# Antibody substitutions against isomaltosyltransferase

The target is isomaltosyltransferase (ctsY) from Sporosarcina globispora.

Target sequence: VEYEAEFGVQSGVSTNTNHAGYTGTGFVDGFETLGDNVAFDVSVKAAGTYTMKVRYSSGAGNGSRAIYVNNTKVTDLALPQTTSWDTWGTATFSVSLSTGLNTVKVSYDGTSSLGINFDNIAIV

Starting antibody Fv, numbered sequentially along each chain: VH: QVQLQESGPGLVKPSETLSLTCTVSGFSISSYYVHWVRQAPGKGLEWLGVIYSSGRTDYNTPFTSRLTISVDTSKNQFSLKLSSVTAADTAVYYCAREWRGYSYGPFDYWGQGTLVTVSS VL: EIVLTQSPDFQSVTPKEKVTITCRASQSIGSNIHWYQQKPDQSPKLLIKYASQSISGIPSRFSGSGSGTDFTLTINSLEAEDAATYYCHQSYRWPLTFGQGTKLEIK

Co-folded model of the target and the binder:
Amino acid sequence: VEYEAEFGVQSGVSTNTNHAGYTGTGFVDGFETLGDNVAFDVSVKAAGTYTMKVRYSSGAGNGSRAIYVNNTKVTDLALPQTTSWDTWGTATFSVSLSTGLNTVKVSYDGTSSLGINFDNIAIV
Amino acid sequence: QVQLQESGPGLVKPSETLSLTCTVSGFSISSYYVHWVRQAPGKGLEWLGVIYSSGRTDYNTPFTSRLTISVDTSKNQFSLKLSSVTAADTAVYYCAREWRGYSYGPFDYWGQGTLVTVSS
Amino acid sequence: EIVLTQSPDFQSVTPKEKVTITCRASQSIGSNIHWYQQKPDQSPKLLIKYASQSISGIPSRFSGSGSGTDFTLTINSLEAEDAATYYCHQSYRWPLTFGQGTKLEIK
Repeated sequence: VEYEAEFGVQSGVSTNTNHAGYTGTGFVDGFETLGDNVAFDVSVKAAGTYTMKVRYSSGAGNGSRAIYVNNTKVTDLALPQTTSWDTWGTATFSVSLSTGLNTVKVSYDGTSSLGINFDNIAIV
Repeated sequence: QVQLQESGPGLVKPSETLSLTCTVSGFSISSYYVHWVRQAPGKGLEWLGVIYSSGRTDYNTPFTSRLTISVDTSKNQFSLKLSSVTAADTAVYYCAREWRGYSYGPFDYWGQGTLVTVSS
Repeated sequence: EIVLTQSPDFQSVTPKEKVTITCRASQSIGSNIHWYQQKPDQSPKLLIKYASQSISGIPSRFSGSGSGTDFTLTINSLEAEDAATYYCHQSYRWPLTFGQGTKLEIK
């Protein structure tokens, strides 16, 4: 199941279309201030370990964003450099989710780096 | 206080290399990208290229074979080198910064500019 | 490459008048347009970002509007110090480009 960043709950960030190759109607940029984030309501039928895929572009170099689940930080996700801002990568990691509704955030916090363009997440 | 200041020789001979320095202060160079823009006398603004905080560069197409942009983080200095210059390269050269959170965003501070004349 | 065409190229204006400058993009760029003022012998100064967002320290008489392909910079009640050349700048696609400029002079 894919969740488009531009349809998430945005705090301090914005939707933009100024680079090619995004899915949906745009992507999110503008991670400027600590705590800026996009939040998603992710519902799963069973508690367990899921694979999260983050689609992003990082044309300036190797970046990172913090991932929160239910207000607990679960990782600093590496977002390796893409060859251009019009080239998109996928960063993949395992996440533990509770039965029912989980709030998942892609956040700029004190360990985050660089500007990145954030397209979507997928939970599989 | 944010400052960017270009410096370098004001006169360069044809076929030689134009070399400029942009010295910055009042902000963290890891948080910004630095662009170079030029303006021929009486003309508009022409974007030359950008150096990202990682050291990567992107150059405007006409300049890809002649332009090198670099950074010395220990000196808070950015450099521009443009090889094989002609009279068409006569311009005021500016450095300008872009907040990294908006890839391809506005340039919020500019240097004062330095005129480079290419003449025999 | 995205071409930005400004109108007019030149305008002679009277203080206190409302002045509008337009910028038309050769393709849709959303709100990825920024406006700069360049006074004679000075570097450009950012006035408006992302079509309509204000900049701290810029007089409130400057405002911007538009989306897609058609953008406007408005100076509401022109002052003598506003005599300058104005440029639009798109940050939508590489390579970054500027409009050709609009020069305002005081009558």

All structures and changes in binding described here come from computation, not experiment.

## Heavy Tyr52Trp, light Tyr50Lys and Arg93Ser

Problem: What follows from enlarging a heavy-chain ring while moving a light-chain positive charge?

Solution: The variant comes out behind in the prediction, so the starting design remains the parent sequence. Originally, heavy Tyr52 hydrogen-bonds to target Trp85, and light Arg93 to the backbone of target Asn18. The variant cannot be placed reliably, leaving the cause open.

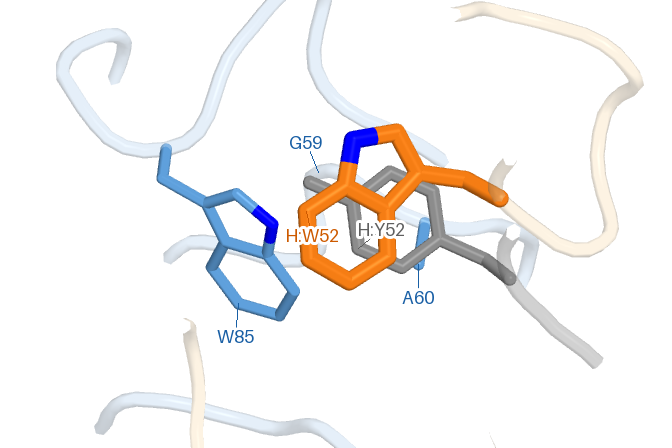
Heavy Tyr52Trp, with the old side chain gray, the new one orange, and target Gly59, Ala60 and Trp85 blue. Only one of the repeated predictions is pictured each time, with dashes for its possible hydrogen bonds; a bond that most other predictions lack is treated as absent in the text.

## Heavy Tyr52Trp and Arg100Tyr, light Tyr50Arg

Problem: How does the same tryptophan fare with different partners?

Solution: This combination is expected to help greatly and becomes the parent sequence. Where heavy Arg100 only leans on target Leu114, tyrosine nestles against Glu32, Tyr108 and Leu114, hydrogen-bonding to Tyr108 and the Leu114 backbone. Light Arg50 replaces a disengaged tyrosine, forming a hydrogen bond to target Ser14 and a salt bridge to Asp29.

Heavy Trp52 still rests against target Ala60 and Trp85 but loses the hydrogen bond to Trp85. The added contacts plausibly outweigh such losses, though no substitution is tested alone.

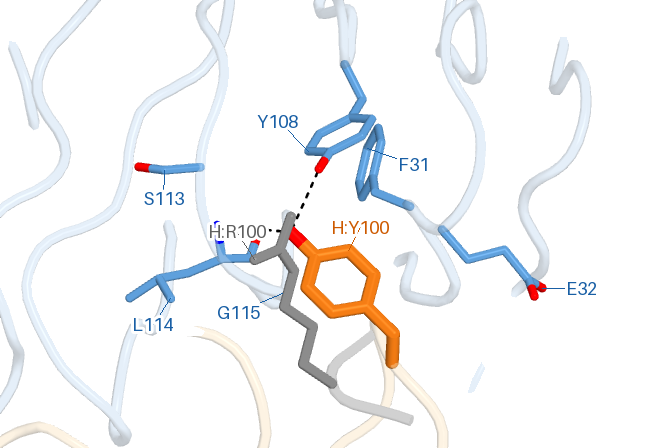
Heavy Arg100Tyr with target Glu32, Tyr108 and Leu114.

## Light Gln53Lys and Arg93Lys

Problem: What does lysine do at these two sites?

Solution: The pair is expected to hurt and is dropped. Light Arg93 hydrogen-bonds to the target backbone at Thr17 and Asn18, whereas Lys93 finds no lasting partner. Light Lys53 merely brushes target Ser14. Heavy-chain contacts around target Ala60 also rearrange, so the cause is unclear.

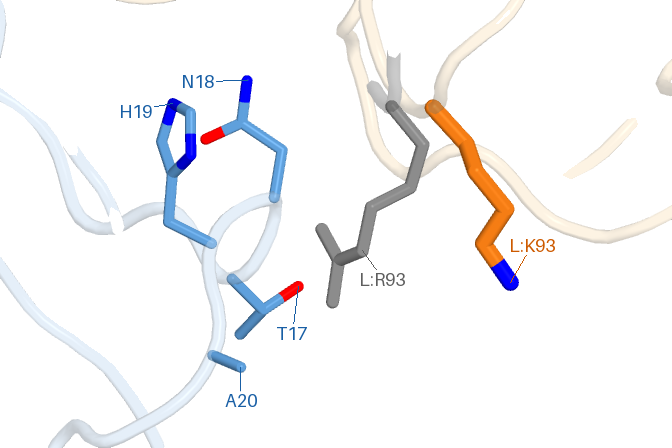
Light Arg93Lys with target Thr17, Asn18 and His19.

## Heavy Ser30Tyr and Ser53Thr, light Arg93Lys

Problem: What if two heavy-chain serines grow alongside light Lys93?

Solution: The prediction puts this variant far behind, and the parent sequence stays. Beforehand, heavy Ser30 grazes target Leu114 and heavy Ser53 hydrogen-bonds to the backbone of target Ala60. The bulky tyrosine may fit poorly, but without a dependable model of the complex this is a guess.

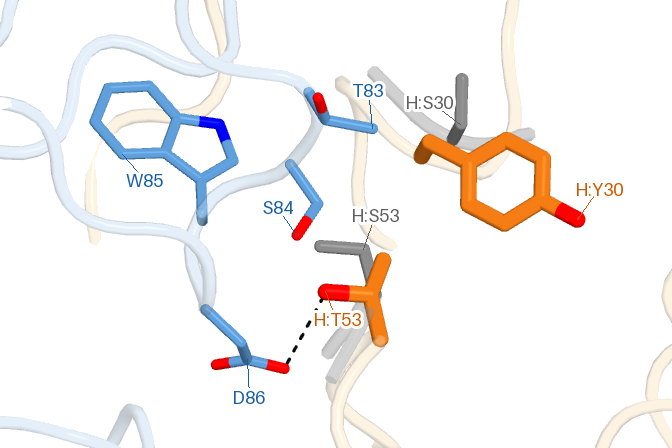
Heavy Ser53Thr and Ser30Tyr, with the old binder overlaid on the new pose, and target Thr83, Ser84, Trp85 and Asp86.

## Heavy Ser103Thr, light Arg93Lys

Problem: How does an extra methyl group at heavy 103 combine with light Lys93?

Solution: These substitutions are expected to hurt, and neither is kept. Heavy Thr103 still touches target Trp85 but lacks serine's hydrogen bond to it, perhaps because branching redirects the hydroxyl. The light Arg93 contacts vanish too, so the effects cannot be separated.

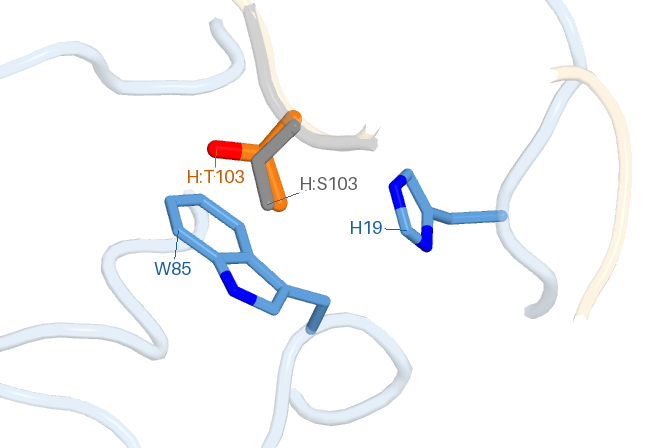
Heavy Ser103Thr with target His19 and Trp85.

## Heavy Ser30Thr and Ser53Thr, light Arg93Asn

Problem: What about two threonines and a neutral amide?

Solution: This variant edges ahead in the prediction and becomes the parent sequence. Like the serines, heavy Thr30 skims target Leu114 and heavy Thr53 hydrogen-bonds to the backbone of target Ala60. Light Asn93 gives up arginine's contacts, which suggests they are dispensable. The contacts do not explain the small gain.

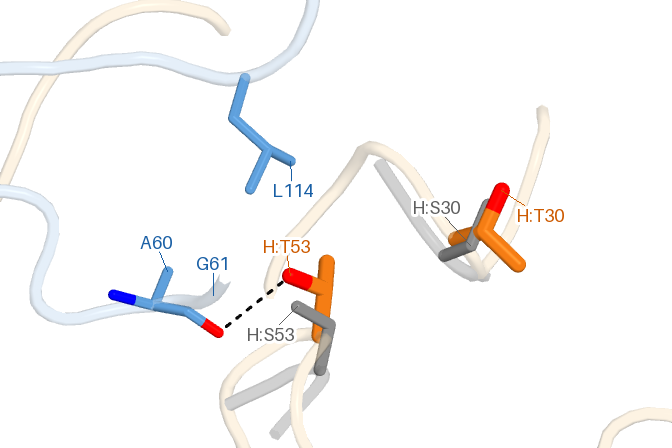
Heavy Ser53Thr and Ser30Thr with target Ala60, Gly61 and Leu114.

## Light Gly30Ser, Ile33Leu and Asn93Lys

Problem: What comes of changing three light-chain residues that lack stable target contacts?

Solution: The prediction is about level, so the parent sequence stands. Light Ser30 just reaches target Thr17, while light Leu33 and Lys93 remain disengaged. Heavy Ser103 trades a hydrogen bond to target Asn117 for one to Trp85.

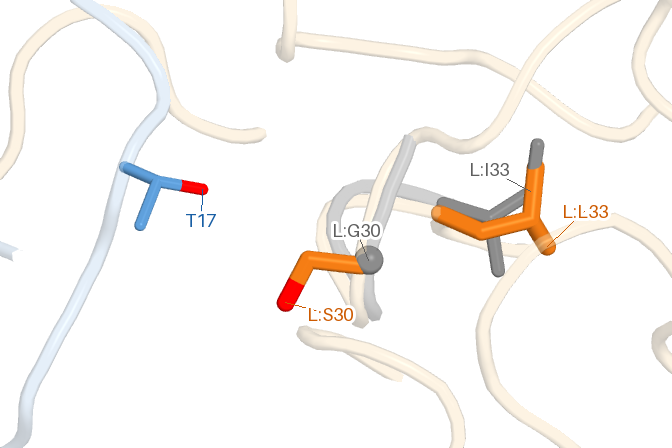
Light Gly30Ser and Ile33Leu with target Thr17.

## Light Ile33Leu and Trp94Arg

Problem: How does that leucine fare when a tryptophan also becomes arginine?

Solution: The pair is expected to help slightly, and both substitutions carry forward. Neither position holds the target before or after, so direct contacts offer no explanation.

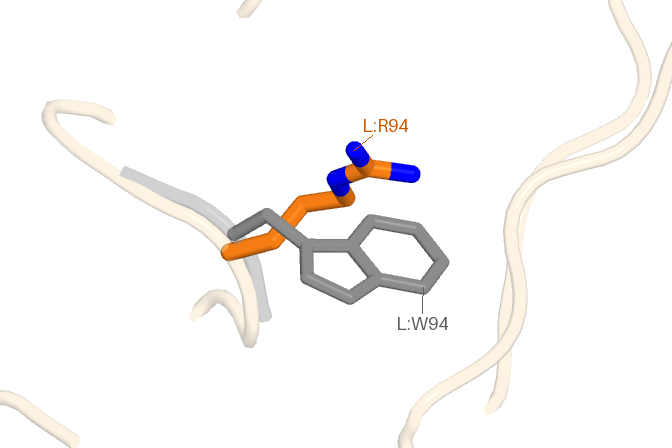
Light Trp94Arg, with no target residue near enough to draw.

## Heavy Val34Met and Glu98Gln, light Asn93Ser

Problem: What results from lengthening a hydrophobic side chain, neutralizing an acid and shortening a polar residue?

Solution: The variant comes out slightly ahead in the prediction and is adopted. None of these positions steadily engages the target in either form. Elsewhere, heavy Tyr33 meets target Trp85 and heavy Thr53 meets target Leu114, while light Arg50 loses its salt bridge to target Asp29. Any benefit is probably indirect.

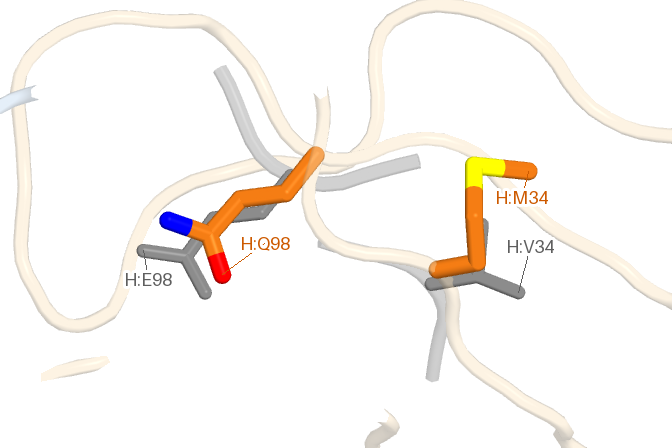
Heavy Val34Met and Glu98Gln, with no target residue close enough to show.

## Heavy Met34Val and Ser103Ala

Problem: What happens when valine returns and heavy 103 sheds its hydroxyl?

Solution: This is expected to hurt greatly, and the parent sequence is retained. Heavy Ala103 still sits against target His19 and Trp85 but cannot form serine's hydrogen bond to His19. That loss is a plausible cause, although the valine accompanies it and heavy Tyr33 and Trp52 also lose contact with target Trp85.

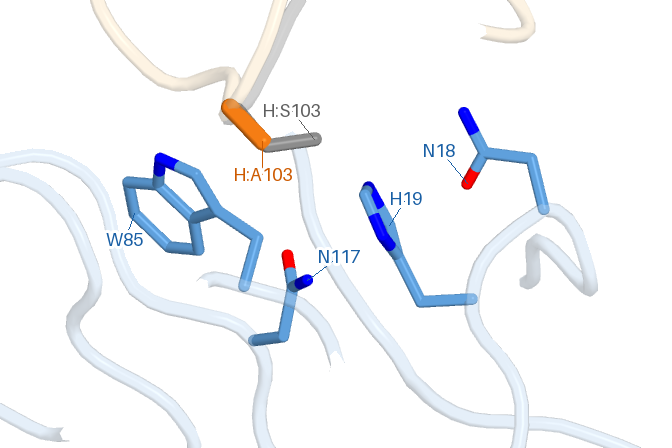
Heavy Ser103Ala with target Asn18, His19, Trp85 and Asn117.

## Heavy Gly101Trp and Ser103Tyr

Problem: How do aromatic rings compare with two small loop residues?

Solution: They fall far behind in the prediction and are discarded. In the parent sequence, heavy Gly101 hydrogen-bonds to target Gly30, backbone to backbone, and heavy Ser103 tucks against target His19 and Trp85. No trustworthy arrangement emerges for the variant. A loop lying this close probably has little room for rings.

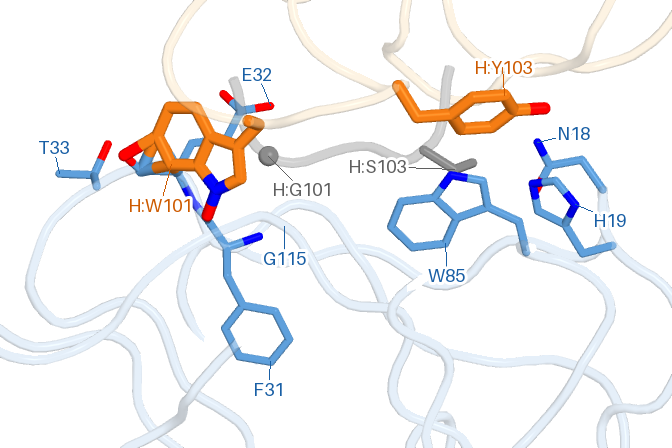
Heavy Gly101Trp and Ser103Tyr with target His19, Phe31, Glu32 and Trp85.

## Heavy Met34Val and Gln98His

Problem: What if valine instead returns alongside a histidine?

Solution: The variant comes out slightly behind in the prediction and is set aside. Neither site contacts the target consistently, before or after. Heavy Ser54 loses a hydrogen bond to the backbone of target Ala60 while heavy Thr53 gains one, and such mixed shifts give no clear reason.

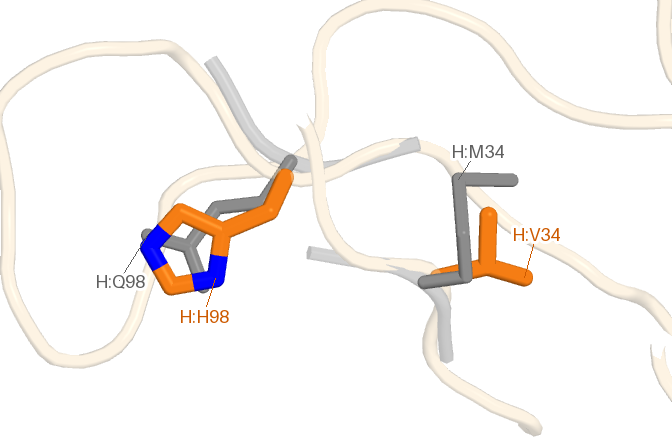
Heavy Met34Val and Gln98His, with no target residue within drawing range.

## Heavy Met34Val, light Asn32Asp

Problem: And if valine returns with an acid in the light chain?

Solution: This pairing is expected to help and becomes the parent sequence. Light Asp32 keeps asparagine's hydrogen bond to target Asn16, and its charged carboxylate may be the better acceptor. Heavy Val34 has no stable target contact and also appears in the variants above that restore it and fall behind, which points toward aspartate without isolating it.

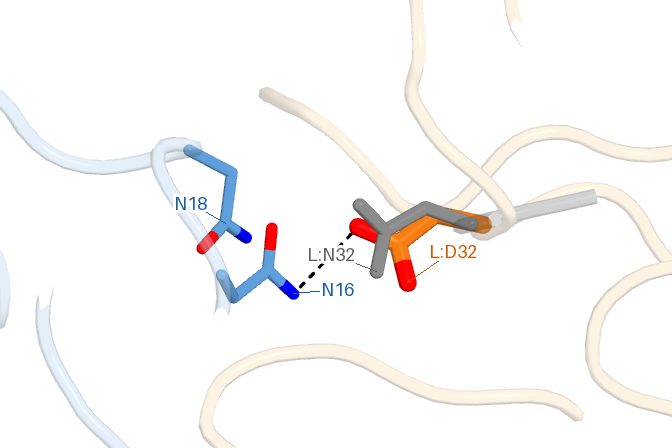
Light Asn32Asp with target Asn16 and Asn18.

## Heavy Tyr33Val

Problem: What is the effect of replacing this ring with a short, branched side chain?

Solution: Predicted binding is essentially unchanged, and tyrosine stays. Heavy Tyr33 lies against target Ala60, a contact valine lacks, and the salt bridge from light Lys49 to target Glu32 also disappears. Neither interaction seems essential here.

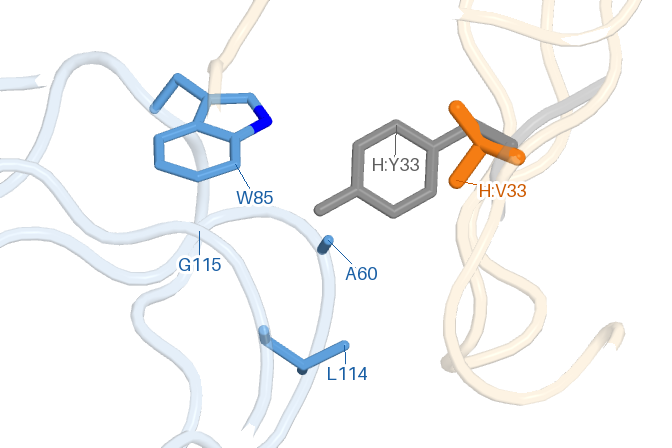
Heavy Tyr33Val with target Ala60, Trp85, Leu114 and Gly115.

## The final design and what the target favors

The best design comes out far ahead of the start in the prediction. It carries heavy Ser30Thr, Tyr52Trp, Ser53Thr, Glu98Gln and Arg100Tyr, with light Asn32Asp, Ile33Leu, Tyr50Arg, Arg93Ser and Trp94Arg.

Final sequence: VH: QVQLQESGPGLVKPSETLSLTCTVSGFSITSYYVHWVRQAPGKGLEWLGVIWTSGRTDYNTPFTSRLTISVDTSKNQFSLKLSSVTAADTAVYYCARQWYGYSYGPFDYWGQGTLVTVSS VL: EIVLTQSPDFQSVTPKEKVTITCRASQSIGSDLHWYQQKPDQSPKLLIKRASQSISGIPSRFSGSGSGTDFTLTINSLEAEDAATYYCHQSYSRPLTFGQGTKLEIK

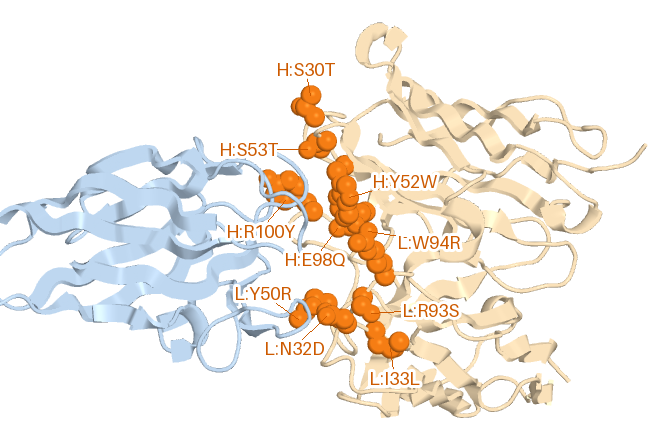
The final complex, with the target pale blue, the binder pale orange and side chains that differ from the start as orange spheres.

The predictions favor an interface built around heavy 99 to 103. Heavy Trp99 and Tyr102 hydrogen-bond to target Glu32, while heavy Tyr100 offers a ring and hydrogen bonds to target Tyr108 and Leu114. In the neighboring loop, aromatic heavy Trp52 covers target Ala60 and Trp85, and polar heavy Thr53, Ser54 and Arg56 hold the target backbone at Gly59 and Ala60.

On the light chain, the favored design presents Asp32 to target Asn16 and Tyr92 to target Thr17 and Asn18. Light Arg50 arrives with the largest predicted gain, but its salt bridge does not persist. Light 93 can be small and polar.

Above all, the predictions favor keeping a small, unbranched hydroxyl at heavy 103 beside target His19 and Trp85: every variant replacing this serine falls behind, although each carries another substitution. More tentatively, they argue against large rings at heavy 30 and 101.